The target is a DUF86 domain-containing protein from Micrococcales: MSEDRSSPSEVVEALRRALAQCQHITGVGQSRFMSEDLDGQVLRLAGERLIITVQAALDDLSMPFLDANADLPFHLVRGMRNRLAHGYDDIDPAIVWATLAGRLPDFIVEVTRRLEVQS

The starting binder is a nanobody, numbered sequentially along its chain: QVQLQESGGGLVQAGGSLRLSCAASGRDFIINELGWYRQAPGKERELVATIGRAGMINYADSVRGRFTIARDNAKNTVYLQMNSLNPEDTAVYYCNAYALKIGTVGLYNYWGQGTQVTVSS

Structure prediction before any mutation:
């Protein structure tokens, strides 16, 4: 009888991939990300999906790790994922951009660093 | 590859202050986090403070309230203002960059050569 939770190293790998994807998407620049053509629409869809993917990786973190690192804004990532997953309200693309360009990368880097030290 | 150049270490009396600087340079990397670690003789290297590209800051409990980290993204430079120094802060201080190689999932730590901080009683 096995619990199918990803190990800390598997979470780190998922977060590193998500970080690289964040930075690839934002590497096109804000104006391209915000464009109204199909290229912009695809970039925004990819960015929104990436937030959902990050939260899925975070769901595998242990309760002791979450408790010890409660200073990190896990609730902000979960809140954004919940809005995106329900699909009823468009999130302001500028907020999605700001998340991908700075806040989410900073969060991912710090969670990764703590996982590598605390595991 | 990222290269780090520290400056600002030295000898100071207890209660005094020092400001460390570290300039980062490199191609094909995004420097996601800059920070300071320290290593006293006979001890393991320990976190002092880190700062992310968007300004997320972490401090070791032992320095919180006394040390302030700041980052200038335009210059790729990180600073550590150390106030109310005590002899237990004596260590070699290392600059660290935690950086993503563009086009890969490779996330790497880069270290400076270190700068000595000595706090006399």
């Amino acid at each position: 009888m096995s619990e199918d939770r990803s190990s800390p190293s598997e979470v780190v790998e998922a977060l590193r991939r998500a970080l690289a994807q964040c930075q690839h998407i934002t590497g096109v620049g804000q104006s391209r990300f915000m464009s109204e053509d199909l290229d912009g629409q695809v970039l925004r869809l990819a960015g929104e999906r990436l937030i959902i993917t990050v939260q899925a990786a975070l769901d595998d973190l242990s309760m002791p790790f979450l408790d010890a690192n409660a200073d990190l804004p896990f609730h902000l990532v979960r809140g954004m994922r919940n809005r995106l997953a329900h699909g009823y309200d468009d999130i302001d693309p500028a907020i999605v951009w700001a998340t991908l360009a700075g806040r989410l990368p900073d969060f991912i880097v710090e969670v990764t660093r703590r996982l590598e030290v605390q595991s | 590859q990222v290269q780090l150049q520290e400056s600002g270490g030295g000898l100071v009396q207890a209660g005094g202050s020092l400001r460390l600087s570290c300039a980062a340079s490199g191609r094909d990397f995004i420097i996601n986090e800059l920070g300071w670690y320290r290593q006293a003789p006979g001890k393991e290297r320990e976190l002092v403070a880190t700062i992310g590209r968007a300004g997320m800051i972490n401090y070791a409990d032992s320095v919180r309230g006394r040390f302030t980290i700041a980052r200038d993204n335009a210059k790729n430079t990180v600073y550590l203002q150390m106030n109310s120094l005590n002899p237990e802060d004596t260590a070699v201080y290392y600059c660290n960059a935690y950086a993503l190689k563009i086009g890969t999932v490779g996330l790497y730590n880069y270290w400076g050569q270190g700068t000595q901080v000595t706090v006399s009683s």

All structures and effects described here are computed predictions, plausible but not confirmed by measurement.

What does L100M, in the binder's CDR3, do? Predicted binding is improved, and this design becomes the incumbent, the best so far. Leu100 rests against the target's Leu19, Ala20 and Gln23, whereas Met100 keeps only the first two. Elsewhere, the binder's Asn96 and Asn109 gain hydrogen bonds to target Arg113, so the flexible, unbranched methionine may help by letting the loop settle differently.

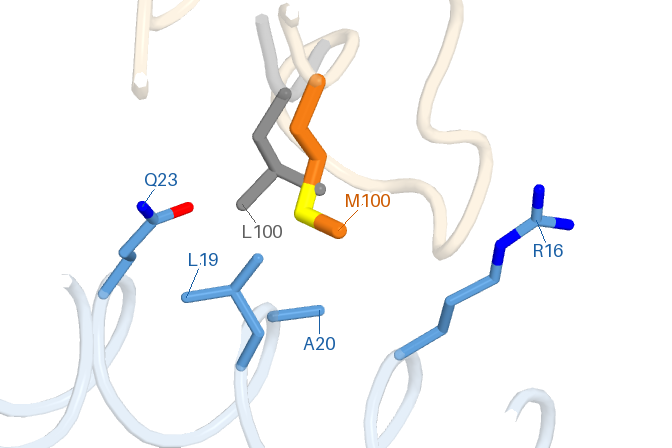
L100M is shown with target Arg16, Leu19, Ala20 and Gln23, with the old side chain gray, the new one orange and the target's residues blue. In every panel, a dashed line is a polar contact in that particular model; the text goes by what most predictions agree on, which may be fewer bonds.

How does V105T, further along CDR3, fare? Predicted affinity is much higher, and the mutation is kept. Both side chains lie against target Arg16 and Arg17, and the binder's Leu107 loses its contact with that first arginine. A hydroxyl may suit these charged neighbours better than a methyl group does, but the contacts do not explain so large a gain.

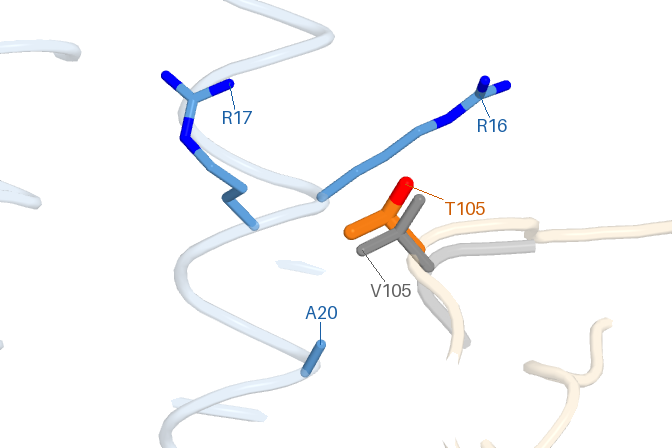
V105T is shown with target Arg16, Arg17 and Ala20.

What follows from Y108N, which swaps a CDR3 ring for a small amide? Predicted binding is essentially unchanged, so the incumbent stays. Neither residue makes a lasting contact with the target, which probably explains the indifference.

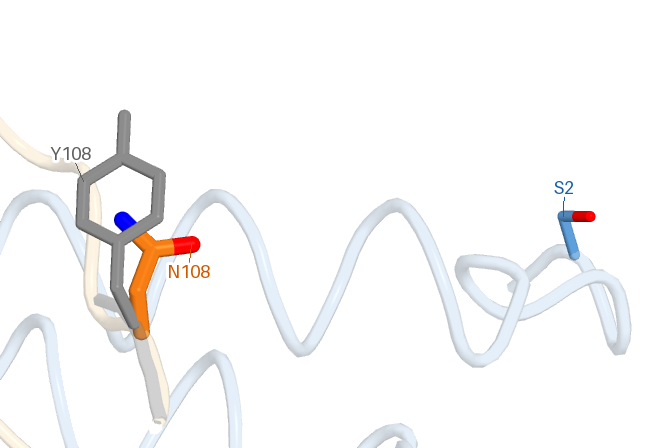
Y108N is shown with target Ser2.

What about A54S, in CDR2? The design is predicted to bind about as well as the incumbent and is not adopted. Like alanine, serine sits against target Gly102 and hydrogen-bonds through its backbone to target Asp106, a bond that needs no side-chain hydroxyl.

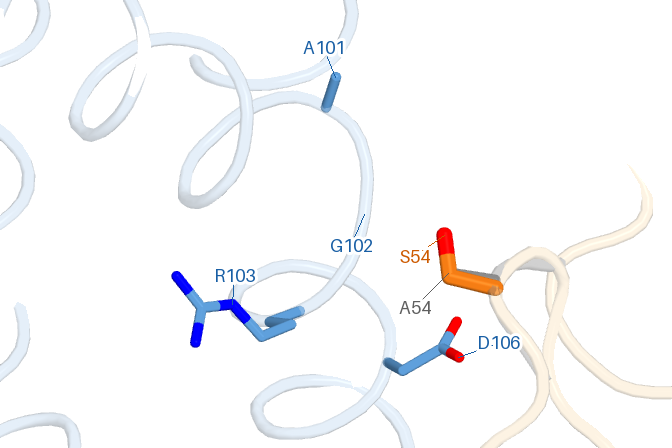
A54S is shown with target Ala101, Gly102, Arg103 and Asp106.

How does the binder respond to Y98F, in CDR3? It is predicted to bind far worse, and tyrosine stays. Tyr98 lays its ring against target Val109 and Arg113 and hydrogen-bonds to target Glu116. Phenylalanine lacks only the hydroxyl, yet the binder can no longer be placed reliably on the target. This suggests that the hydrogen bond is an important anchor.

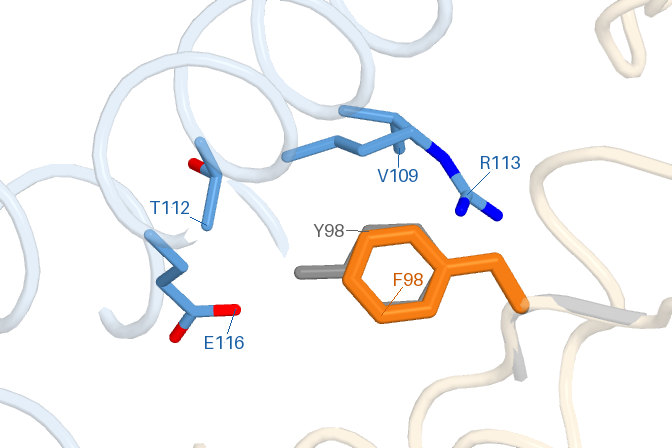
Y98F is laid onto the earlier design's pose, with target Val109, Thr112, Arg113 and Glu116.

What happens when T105P puts proline into CDR3? Predicted binding is reduced, so threonine remains. Proline still touches target Arg16 and Arg17, but the binder's Asn32 loses a hydrogen bond to target Gln23. Proline lacks a hydroxyl, as valine does, and also constrains the backbone, so either lost polarity or a shifted loop could be responsible.

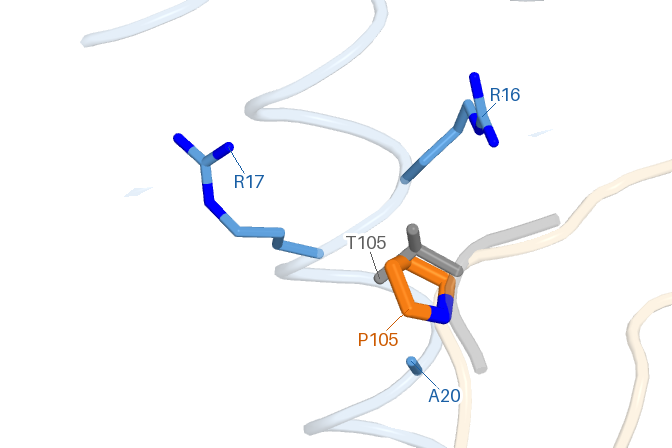
T105P is shown with target Arg16, Arg17 and Ala20.

What does an acidic side chain do in CDR3, with Y98E? This design is expected to be a much weaker binder and is discarded. No dependable bound arrangement emerges. Glutamate might in principle pair with target Arg113, but it removes the ring that covers target Val109 and brings negative charge toward target Glu116. Together with Y98F, this suggests that the site wants a ring and a hydrogen-bond donor in one residue.

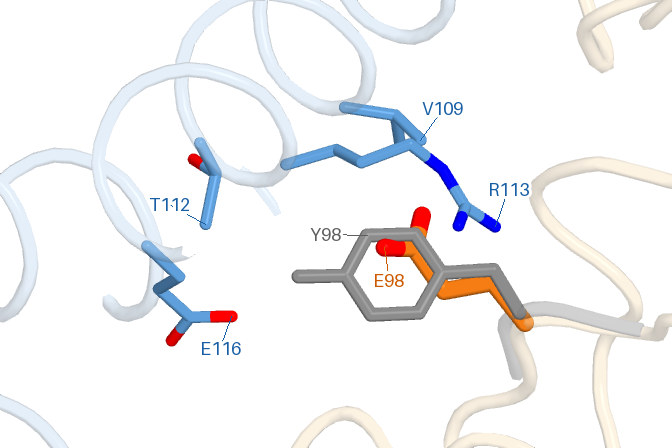
Y98E is laid onto the earlier design's pose, with target Val109, Thr112, Arg113 and Glu116.

Where does E33L, in CDR1, lead? Predicted affinity is higher, giving a new incumbent. Glu33 touches target Val109 and forms a salt bridge with target Arg113, but it also sits near the like-charged target Glu110. Leucine gives up the salt bridge and packs against both Val109 and Arg113. Relief of repulsion, along with nonpolar packing, probably outweighs the lost ion pair. Meanwhile, binder Leu107 regains target Arg16, and binder Met56 loses target Pro73.

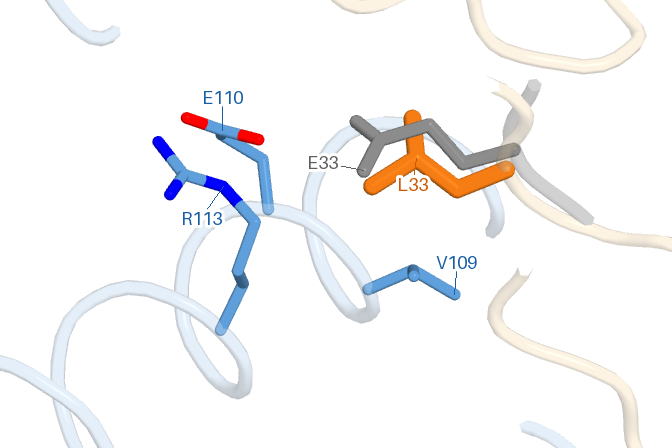
E33L is shown with target Val109, Glu110 and Arg113.

What is the effect of T50W, in CDR2? The design is predicted to bind worse and is dropped. Thr50 only grazes target Glu110 and Arg113, while tryptophan both packs against Glu110 and hydrogen-bonds to it. However, binder Met56 loses its own contact with that glutamate, and two hydrogen bonds disappear: binder Asn58 to target Arg114, and binder Tyr98 to target Glu116. The large ring seems to make its contacts at the expense of others.

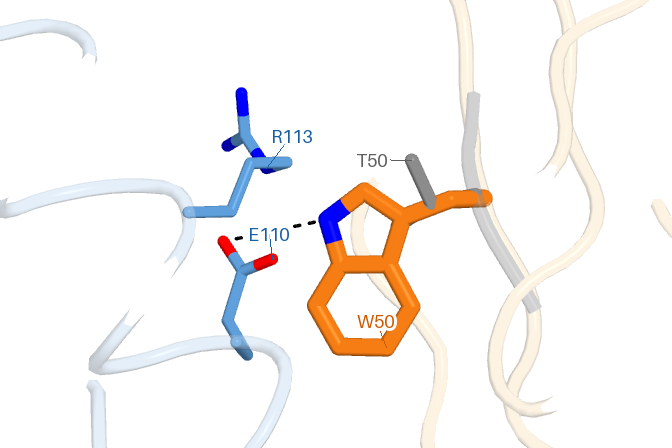
T50W is shown with target Glu110 and Arg113.

How does M100E, in CDR3, compare with the incumbent? Predicted binding is sharply reduced, and methionine is retained. In the incumbent, Met100 lies against target Arg16, Leu19 and Ala20. With glutamate, the binder docks differently, and the new residue forms a salt bridge with target Arg103. The original patch accepts leucine or methionine and is probably too nonpolar for a carboxylate, despite the nearby arginine.

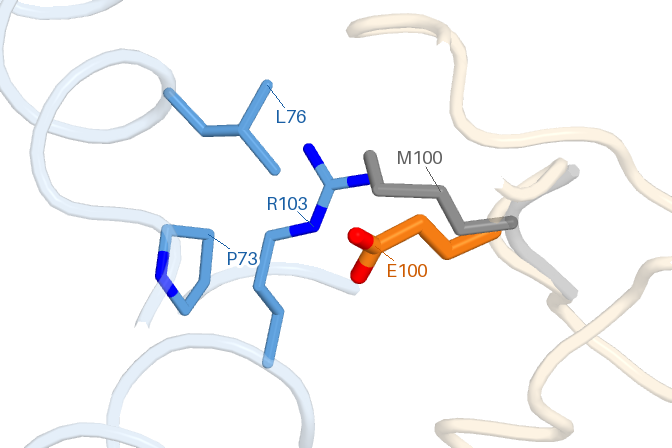
M100E is shown with target Pro73, Leu76 and Arg103, with the old binder laid onto the variant's pose.

What comes of R53Y, in CDR2? Predicted affinity is much lower, so arginine stays. The backbone hydrogen bond to target Asp106 survives, but binder Asn32 and Tyr98 lose their bonds to target Gln23 and Glu116, respectively. Binder Met100 also shifts from target Arg16 to Gln23. Arginine's charge may complement Asp106, though the local contacts do not account for such widespread changes.

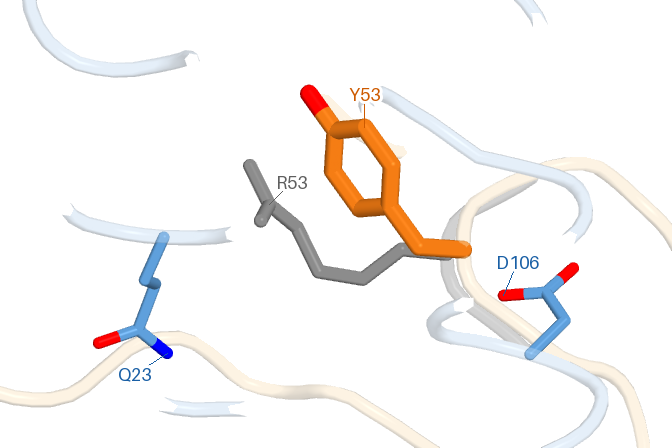
R53Y is shown with target Gln23 and Asp106.

What if G55P replaces a glycine in CDR2? Predicted binding is about the same, and the incumbent stands. Proline has no backbone NH to donate, so glycine's hydrogen bond to target Asp106 gives way to a glancing contact. Binder Met56 regains target Pro73, while binder Met100 loses target Arg16. The neighbouring backbone bonds to Asp106 may be enough to hold the loop.

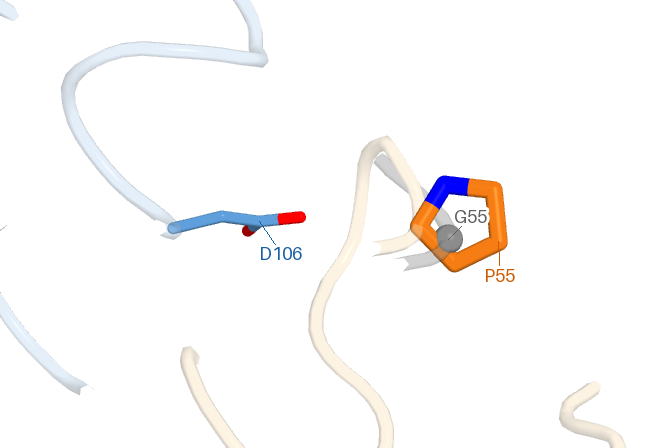
G55P is shown with target Asp106.

How does M56F, at the next position, perform? It is expected to be a comparable binder and is not carried forward. Phenylalanine preserves methionine's backbone bond to target Asp106 and its packing against target Asp106 and Glu110. It also reaches target Leu72, but binder Asn58 loses its hydrogen bond to target Arg114, and the two changes may cancel.

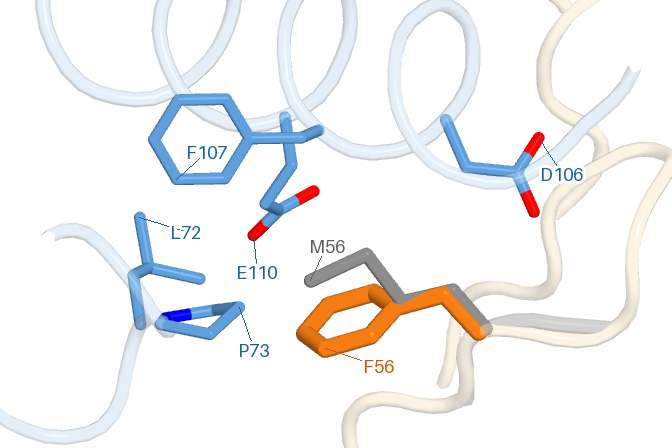
M56F is shown with target Leu72, Pro73, Asp106, Phe107 and Glu110.

What does A54S do now that the binder carries Leu33? Predicted affinity is again about level, and alanine stays. This time serine adds a hydrogen bond to the backbone of target Gly102 while keeping alanine's contacts. The new bond may do little more than replace one the hydroxyl would make with water.

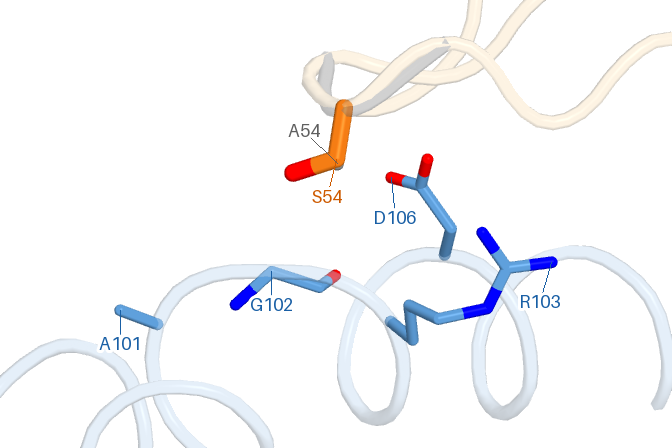
A54S is shown with target Ala101, Gly102, Arg103 and Asp106.

What results from N32I, in CDR1? Predicted binding is effectively unchanged, so the mutation is left out. Asn32 hydrogen-bonds to target Gln23 and touches target Val109, whereas isoleucine keeps Val109 and trades the bond for packing against target Pro105. Elsewhere, binder Met56 gains target Pro73, binder Leu107 gains Val109, and binder Met100 moves from target Arg16 to Gln23. The added packing plausibly offsets the lost bond.

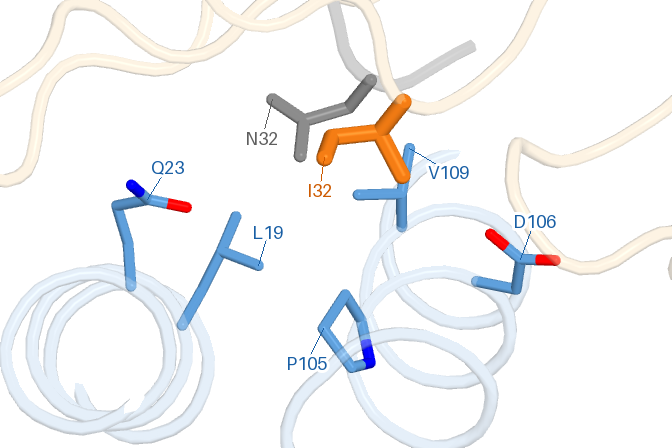
N32I is shown with target Leu19, Gln23, Pro105, Asp106 and Val109.

How does I30N, also in CDR1, turn out? It is predicted to bind about equally well, and the incumbent is retained. Both isoleucine and asparagine rest against target Gln23, so this contact appears not to require a hydrophobic side chain.

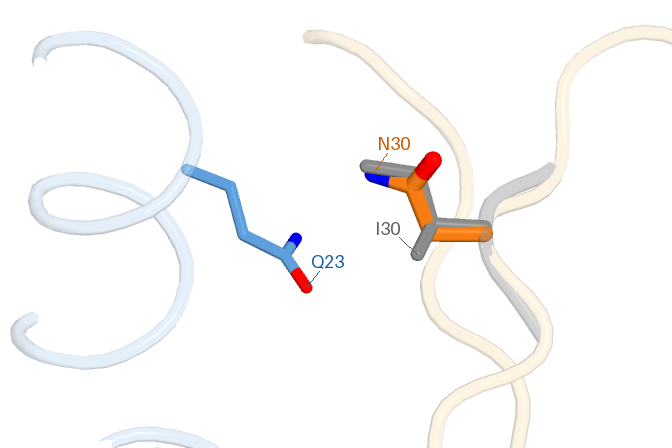
I30N is shown with target Gln23.

The best design overall carries E33L, L100M and V105T, and is predicted to bind far better than the start, with a confidently modelled interface: QVQLQESGGGLVQAGGSLRLSCAASGRDFIINLLGWYRQAPGKERELVATIGRAGMINYADSVRGRFTIARDNAKNTVYLQMNSLNPEDTAVYYCNAYAMKIGTTGLYNYWGQGTQVTVSS

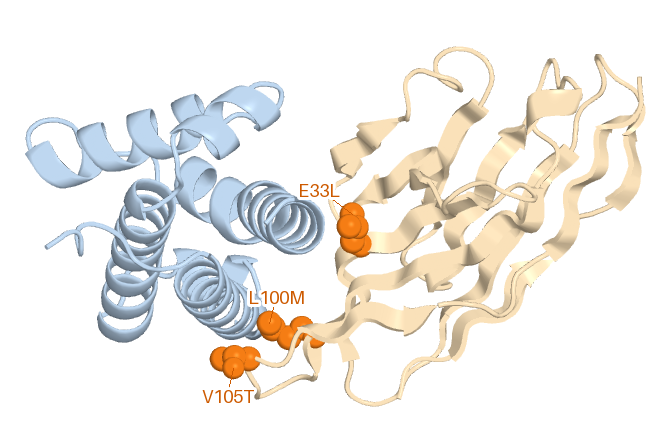
The whole final complex is shown with the target pale blue, the binder pale orange and the side chains from E33L, L100M and V105T as orange spheres.

The predictions favor a binder that grips this mostly helical site in three places. Around target Val109, Arg113 and Glu116, they favor the binder's Tyr98, with both ring and hydroxyl, and a nonpolar Leu33 over an acid close to target Glu110. Around target Arg16 to Ala20, they favor a flexible, nonpolar Met100 and a small, polar Thr105 in CDR3, with Leu107 packing alongside. At target Asp106, they favor backbone hydrogen bonds from binder residues 53 to 56, with arginine much preferred to tyrosine at 53.

Binder positions 30, 32, 54, 55, 56 and 108 accept the mutations tried with little change in predicted affinity. The changes to avoid are glutamate at 98 or 100, phenylalanine at 98, tyrosine at 53, proline at 105 and bulky tryptophan at 50. A new hydrogen bond or salt bridge does not by itself improve predicted binding, so each mutation is best judged by what happens across the whole interface.